Designing a nanobody against a cupin barrel protein

A surface that mixes acidic side chains with exposed rings poses a chemical problem: a binder must cover the nonpolar patches while offering partners to the polar groups it takes away from water. The target here is a Cupin 2 conserved barrel domain-containing protein from Bacteroidota, possibly one domain of it, and the binder is a nanobody. All structures and effects on binding are computed estimates, and none has been tested by experiment.

Target sequence: MKSTSDSVPAVRLVNSPDGTSNFEIGRIPTLKQMNTTAFWISTTTEEWEKEVHTAPRKQYVVTLKGKIRFKVSNGSTFLIEPGIILLAEDVEGEGHSWKIEEGEQWERLYIPMTDNADDFFIQDSE

Starting nanobody: QVQLVETGGGLVQPGGSLRLSCTASGFLVKNNAFTWYRQAPGKQRELVAVISISGKYTNYTDSVRGRFTISRDNTKNMVYLQMNSLKPEDTAVYYCNVPGMGSWGQGTQVTVSS

Residues are numbered sequentially along each chain, not by an antibody scheme. At the start, the nanobody's CDR1 loop meets target P56, R57 and D115, CDR2 meets target V91, E92 and G93, and CDR3 reaches target W40, E46, W48, P56 and R57. Each variant is built from, and compared with, the best design so far, called the working design. Replacements are always in the binder.

1. S54->N changes a CDR2 serine that hydrogen-bonds to target E92 through both backbone and side chain. The replacement is predicted to improve binding and enters the working design. Asparagine keeps those bonds and also rests against E92, as binder K56 now does. Binder Y57 shifts from target E92 and G93 to target T54 and the backbone of target V52. The gain may owe as much to this resettling of the loop as to the new side chain.

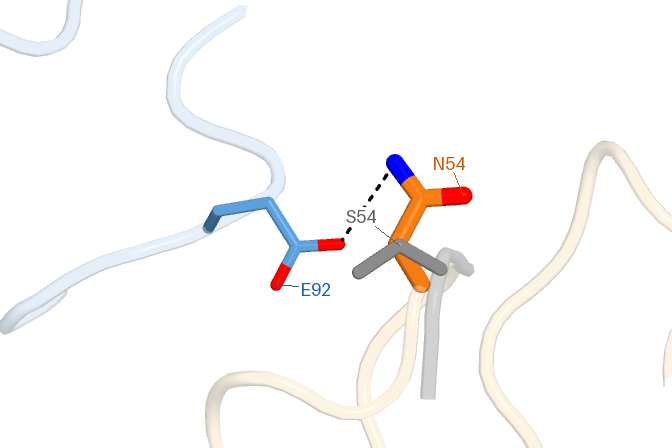
S54->N beside target E92, with the old side chain gray, the new one orange and target residues blue. The close-ups each come from a single predicted structure, whose polar contacts are dashed; some don't hold up in repeat predictions, and the text doesn't count them.

2. Y57->Q removes the CDR2 tyrosine that lies against target T54 and hydrogen-bonds to the backbone of target V52. The model finds this variant less likely to bind, so tyrosine stays. Glutamine touches target G93 instead, and binder I53 loses its contact with target P56. In this version of the loop, the new contact apparently cannot make up for those lost.

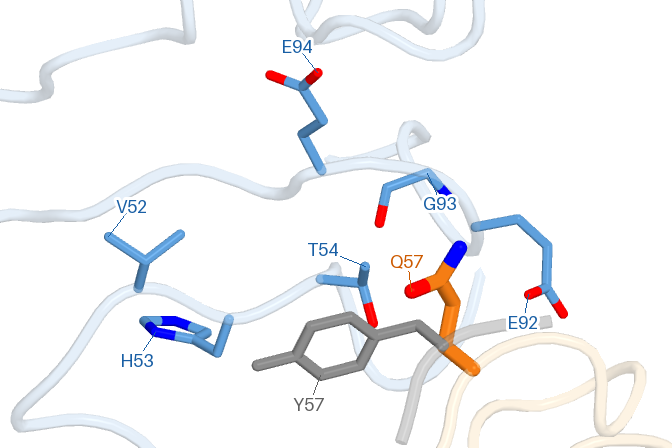
Y57->Q with target V52, H53, T54, E92, G93 and E94.

3. I53->V shortens a CDR2 side chain that touches target P56, R57 and V91. It is predicted to be tolerated, with no clear gain, and is not kept. Valine holds only V91, and binder Y57 loses its bond to target V52. The longer reach of isoleucine seems to add little overall.

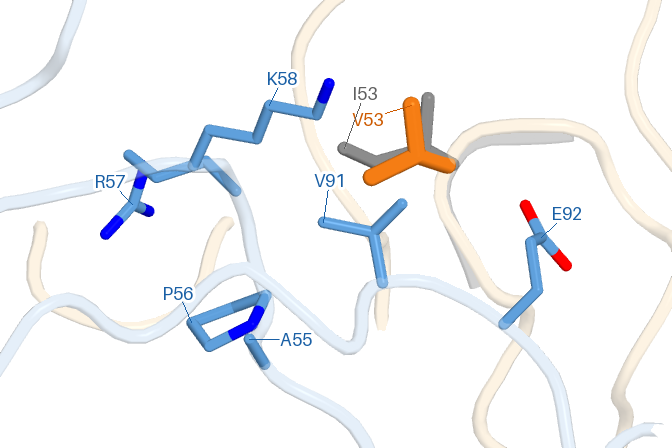
I53->V among target A55, P56, R57, K58, V91 and E92.

4. S52->P replaces a CDR2 serine that hydrogen-bonds to target E92. This is expected to hurt, and the working design stands. Proline only grazes target T54 and V91, binder N54 loses its backbone bond to E92, and binder Y57 slips from target V52 and T54 to G93. Proline has no hydrogen to donate and restricts the backbone, so it probably both removes a partner for the carboxylate and distorts the loop.

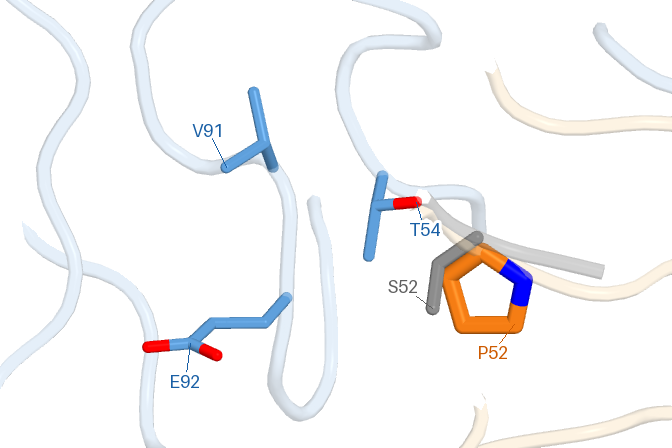
S52->P near target T54, V91 and E92.

5. N31->Y enlarges a CDR1 residue that hydrogen-bonds to target D115. Binding is predicted to weaken, and asparagine remains. Tyrosine still bonds to D115 and also leans on it, while the salt bridge from binder K30 to D115 disappears. A bulky ring may suit this polar spot less well than a small amide, though the contacts do not settle the cause.

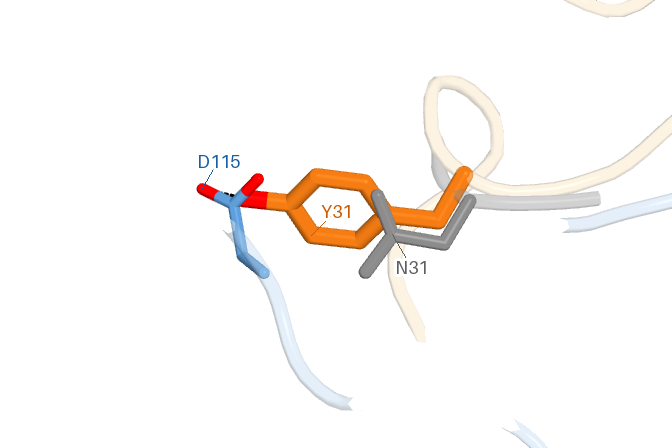
N31->Y beside target D115.

6. L28->Y + N32->G + V50->L alters CDR1 and CDR2 together. Binder N32 hydrogen-bonds to target R57, whereas L28 and V50 make no steady contact with the target. The combination is predicted to be severely damaging and is dropped. The model cannot place the binder reliably, so there are no new contacts to read. Losing the R57 bond is one possible cause, and crowding by the larger residues is another.

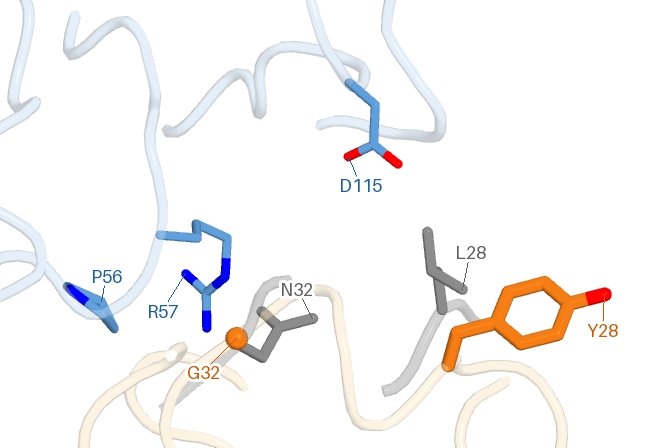
N32->G and L28->Y with target P56, R57 and D115.

7. G55->L adds a side chain at a CDR2 glycine that only brushes target E92. By the model, the variant is far less likely to bind, and glycine is retained. No dependable complex emerges. Glycine can adopt backbone angles that are costly for other residues, so the loop may need it to turn properly, even with so little direct contact.

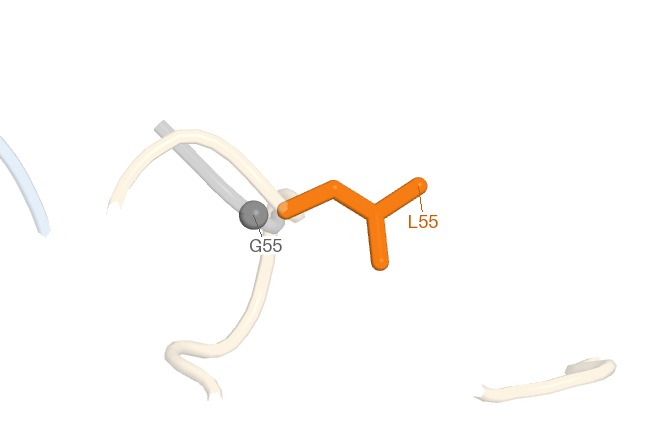
G55->L, with no target residue close enough to be drawn.

8. P99->L replaces the CDR3 proline that sits against target W48 and P56 and hydrogen-bonds through its backbone to target R57. It is predicted to impair binding greatly and is not adopted. The binder's position becomes uncertain. Leucine is also nonpolar, so what counts is probably proline's compact shape and its hold on the backbone.

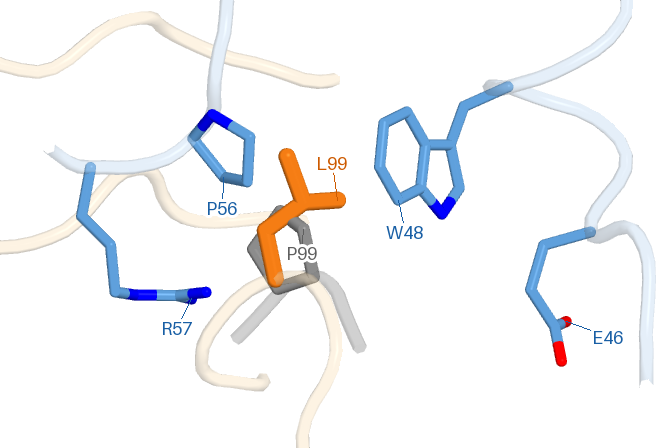
P99->L among target E46, W48, P56 and R57.

9. N31->Y + I53->P + N54->L changes the binder residues that bond to target D115, touch target P56, R57 and V91, and bond to target E92, respectively. The set is expected to hurt and is left behind. Y31 touches D115 without a hydrogen bond, P53 reaches only V91, and L54 stays against E92 but bonds through its backbone alone. Binder Y57 returns to target E92 and G93. Lost polar contacts may contribute, but N31->Y is already unfavorable alone, and the other replacements cannot be judged separately.

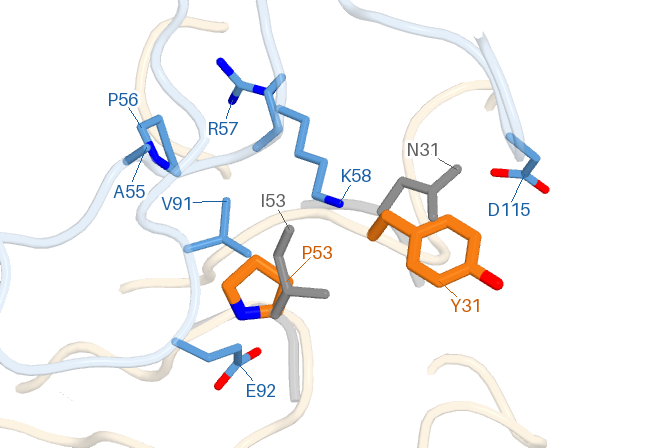
I53->P and N31->Y with target A55, P56, R57, K58, V91, E92 and D115.

10. G100->D puts an acid at a CDR3 glycine whose backbone hydrogen-bonds to target W40 and E46. The replacement is predicted to be advantageous and joins the working design. Aspartate keeps the backbone bond to E46, lies against target W40 and Y110, and forms a salt bridge with target R57. These gains appear to outweigh the nearby like charges of target E46 and E49. In CDR2, I53 gains a backbone bond to target E92, while N54 loses its side-chain bond there and Y57 its bond to target V52.

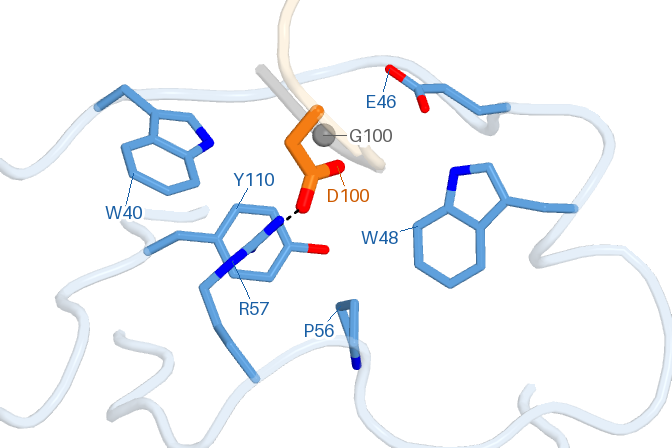
G100->D among target W40, E46, W48, P56, R57 and Y110.

11. N54->G strips the side chain from a residue that now rests against target E92 and bonds to it through the backbone. Predicted binding is essentially unchanged, and the working design keeps asparagine. Glycine preserves the backbone bond, which suggests that the main chain does most of the work here.

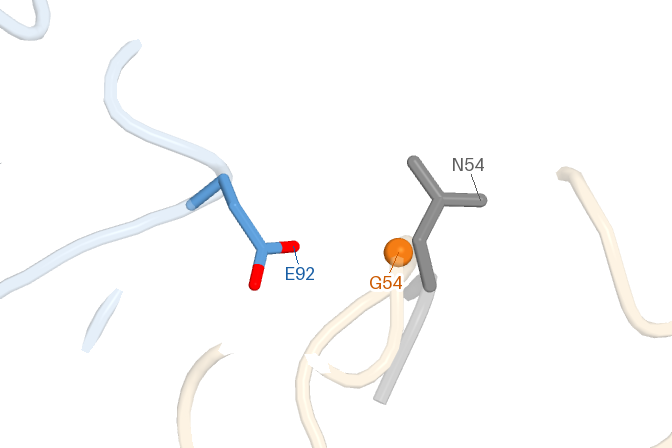
N54->G beside target E92.

12. N54->L + K56->H + D100->R changes two CDR2 residues that touch target E92 and bond to it through their backbones, along with the aspartate paired with target R57. This is predicted to weaken binding drastically, and none of it is kept. The model finds no trustworthy arrangement of the two proteins. Arginine could suit the nearby acids, but it is long and would face the positive R57. That is a plausible cause, although the CDR2 replacements may share the blame.

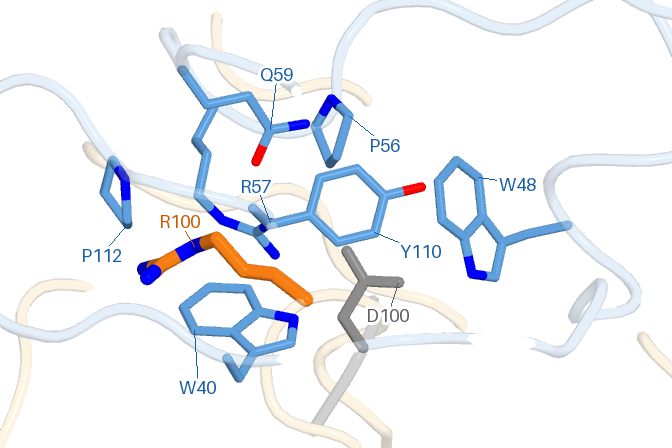
D100->R, laid onto the earlier design's pose, with target W40, W48, P56, R57, Q59, Y110 and P112.

13. L28->P + N54->G + Y57->Q combines a CDR1 position lacking steady target contact with two in CDR2: N54 touches and bonds to target E92, and Y57 lies against target E92 and G93. The variant is more likely to bind, by the model, and becomes the working design. P28 reaches target T37, G54 keeps the backbone bond, and Q57 covers the same residues as tyrosine. In CDR3, D100 trades its packing against target W40 for a backbone bond, and M101 settles against that ring. Binder I53 loses its backbone bond to E92. No single replacement can take the credit, but Y57->Q may cost less than in variant 2 because tyrosine has already lost its bond to target V52.

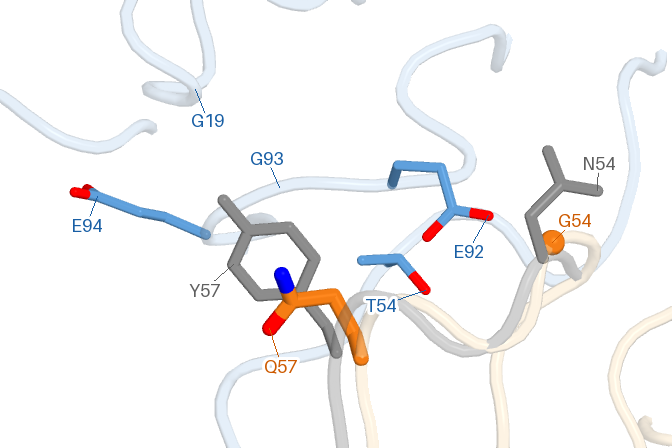
Y57->Q and N54->G with target G19, T54, E92, G93 and E94.

14. N32->Q + S52->L + K56->I alters the binder's hydrogen-bond partners for target R57 (N32) and E92 (S52), plus a lysine lying against E92. It is expected to hurt badly and is discarded. No reliable binding position is found. Placing nonpolar branches where a hydroxyl and a positive charge flanked the carboxylate may be costly, but the longer amide at 32 could also contribute.

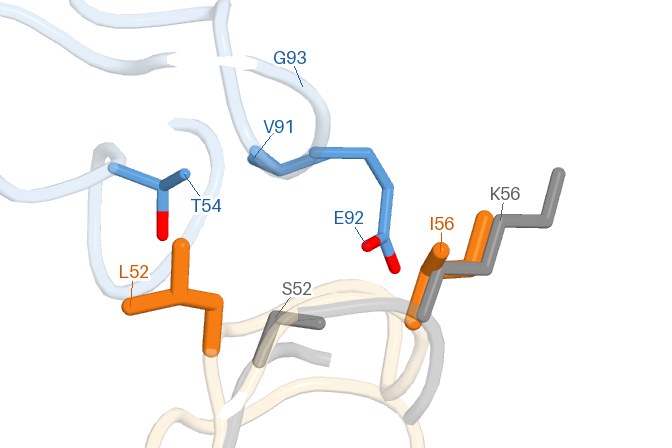
S52->L and K56->I, laid onto the earlier design's pose, with target T54, V91, E92 and G93.

15. I53->V returns in the altered loop, where isoleucine again touches target P56, R57 and V91. This time it is predicted to strengthen binding and is carried forward. As before, valine touches only V91, so the contacts do not explain the gain. One possibility is that there is no longer a bond from binder position 57 to target V52 to lose.

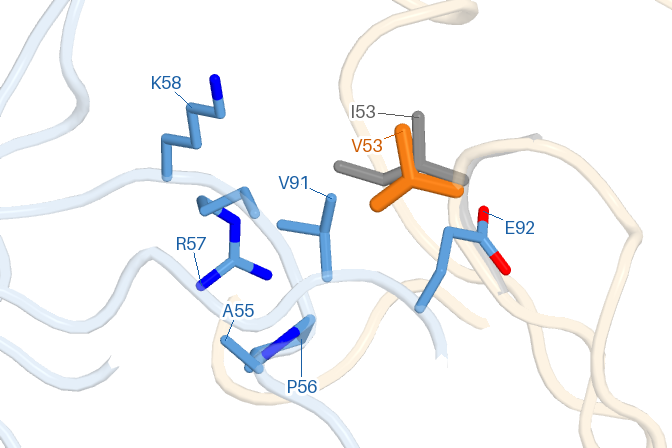
I53->V in the altered loop, with target A55, P56, R57, K58, V91 and E92.

16. D100->P replaces an aspartate that now touches target Y110 and bonds through its backbone to target W40 and E46, with no salt bridge to R57 in the current model. The change is predicted to be highly damaging, so aspartate stays. Proline lies against W40 but makes neither backbone bond. Binder M101 also loses W40, and Q57 loses target E92. Proline's rigid ring and missing amide hydrogen probably disrupt a backbone arrangement that glycine and aspartate both allow.

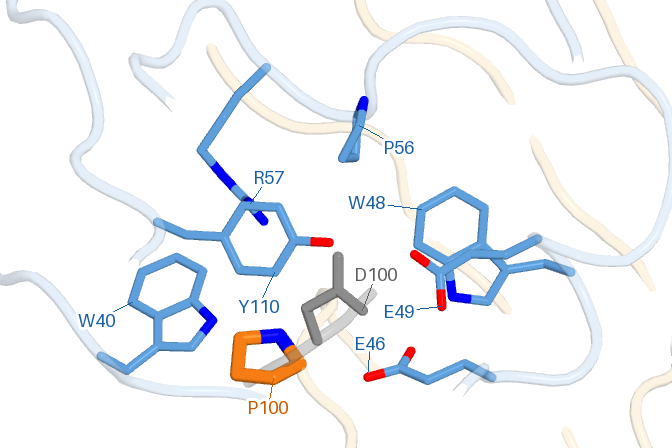
D100->P among target W40, E46, W48, E49, P56, R57 and Y110.

17. N32->D puts a charge on the CDR1 amide that touches and hydrogen-bonds to target R57. It is predicted to impair binding and is not retained. Aspartate stays against R57 and even forms a salt bridge. That pairing may fail to repay the cost of taking a charge out of water beside an already acidic surface.

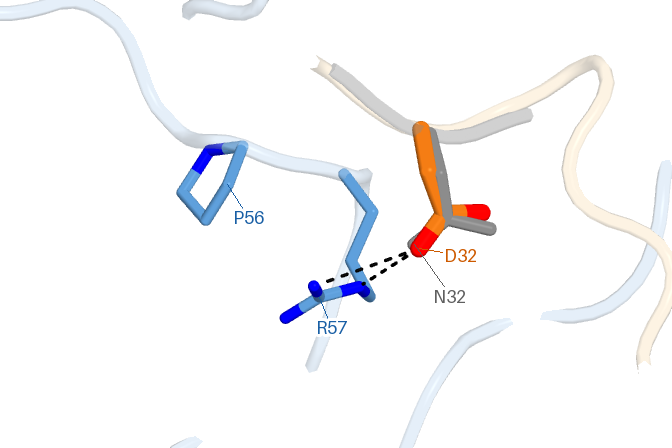
N32->D beside target P56 and R57.

18. T35->N changes a CDR1 threonine resting against target W48. The model makes binding less likely, and threonine is kept. Asparagine hardly reaches the ring, although binder D100 now touches it. Threonine's methyl group probably suits the tryptophan better than a polar amide does.

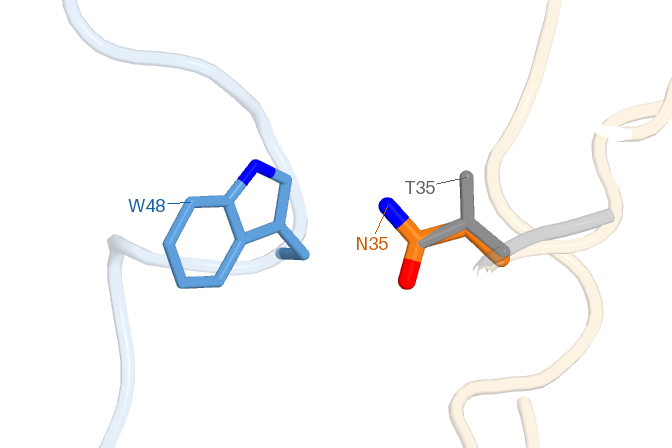
T35->N beside target W48.

19. K30->D reverses the charge of the CDR1 lysine that forms a salt bridge with target D115. The replacement is predicted to be tolerated, without clear benefit, so lysine remains. Aspartate makes no steady target contact. The bridge therefore seems to contribute little, and its loss is unlikely to be the whole explanation for variant 5.

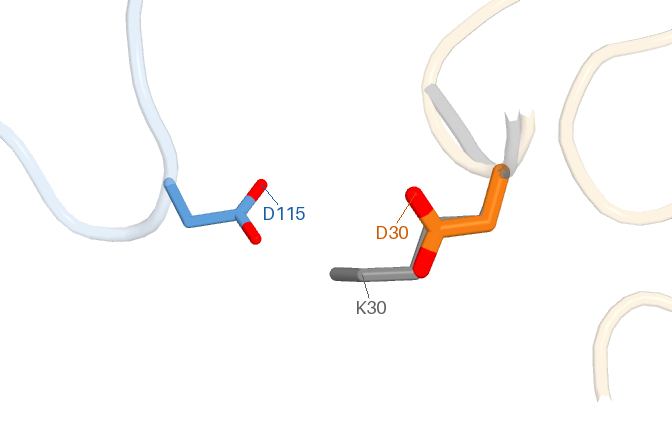
K30->D near target D115.

The best design overall is variant 15, which carries L28->P + I53->V + S54->G + Y57->Q + G100->D relative to the start. It is predicted to bind far better than the starting nanobody, and its interface is modeled with confidence.

Final nanobody: QVQLVETGGGLVQPGGSLRLSCTASGFPVKNNAFTWYRQAPGKQRELVAVISVGGKQTNYTDSVRGRFTISRDNTKNMVYLQMNSLKPEDTAVYYCNVPDMGSWGQGTQVTVSS

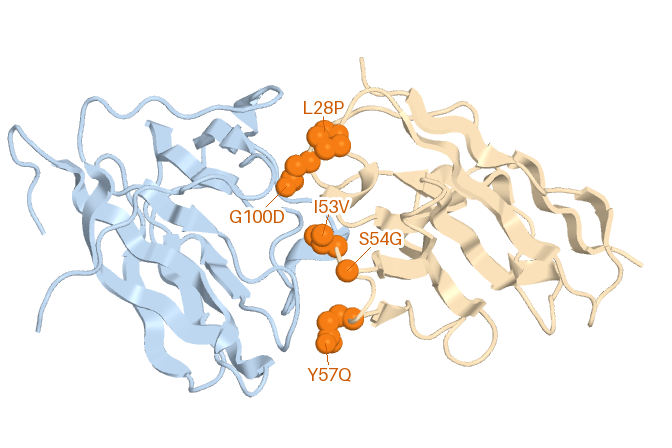
The whole final complex, with the target pale blue, the binder pale orange and side chains that differ from the start as orange spheres.

For this target, the predictions favor compact groups against W48 and P56, supplied by binder P99, T35 and A33, with framework L47 also covering W48. At binder position 100 they favor aspartate, which touches target Y110 while its backbone bonds to target W40 and E46, with binder M101 against W40. Target R57 is better served by a neutral asparagine at binder position 32 than by an acid, and target D115 by asparagine at 31 than by tyrosine.

Around target E92, the predictions favor a small hydrogen-bond donor at binder position 52, glycine at 55, and backbone bonds from 54 and 56. Valine at 53 suffices to cover target V91. Its benefit depends on the surrounding residues, and glutamine at 57 and proline at 28 are supported only in combination. The modeled outcomes argue against proline at 52 or 100, leucine at 55 or 99, and asparagine at 35. They also warn against valuing a salt bridge for its own sake, since preserving loop shape and backbone hydrogen bonds appears to matter more here.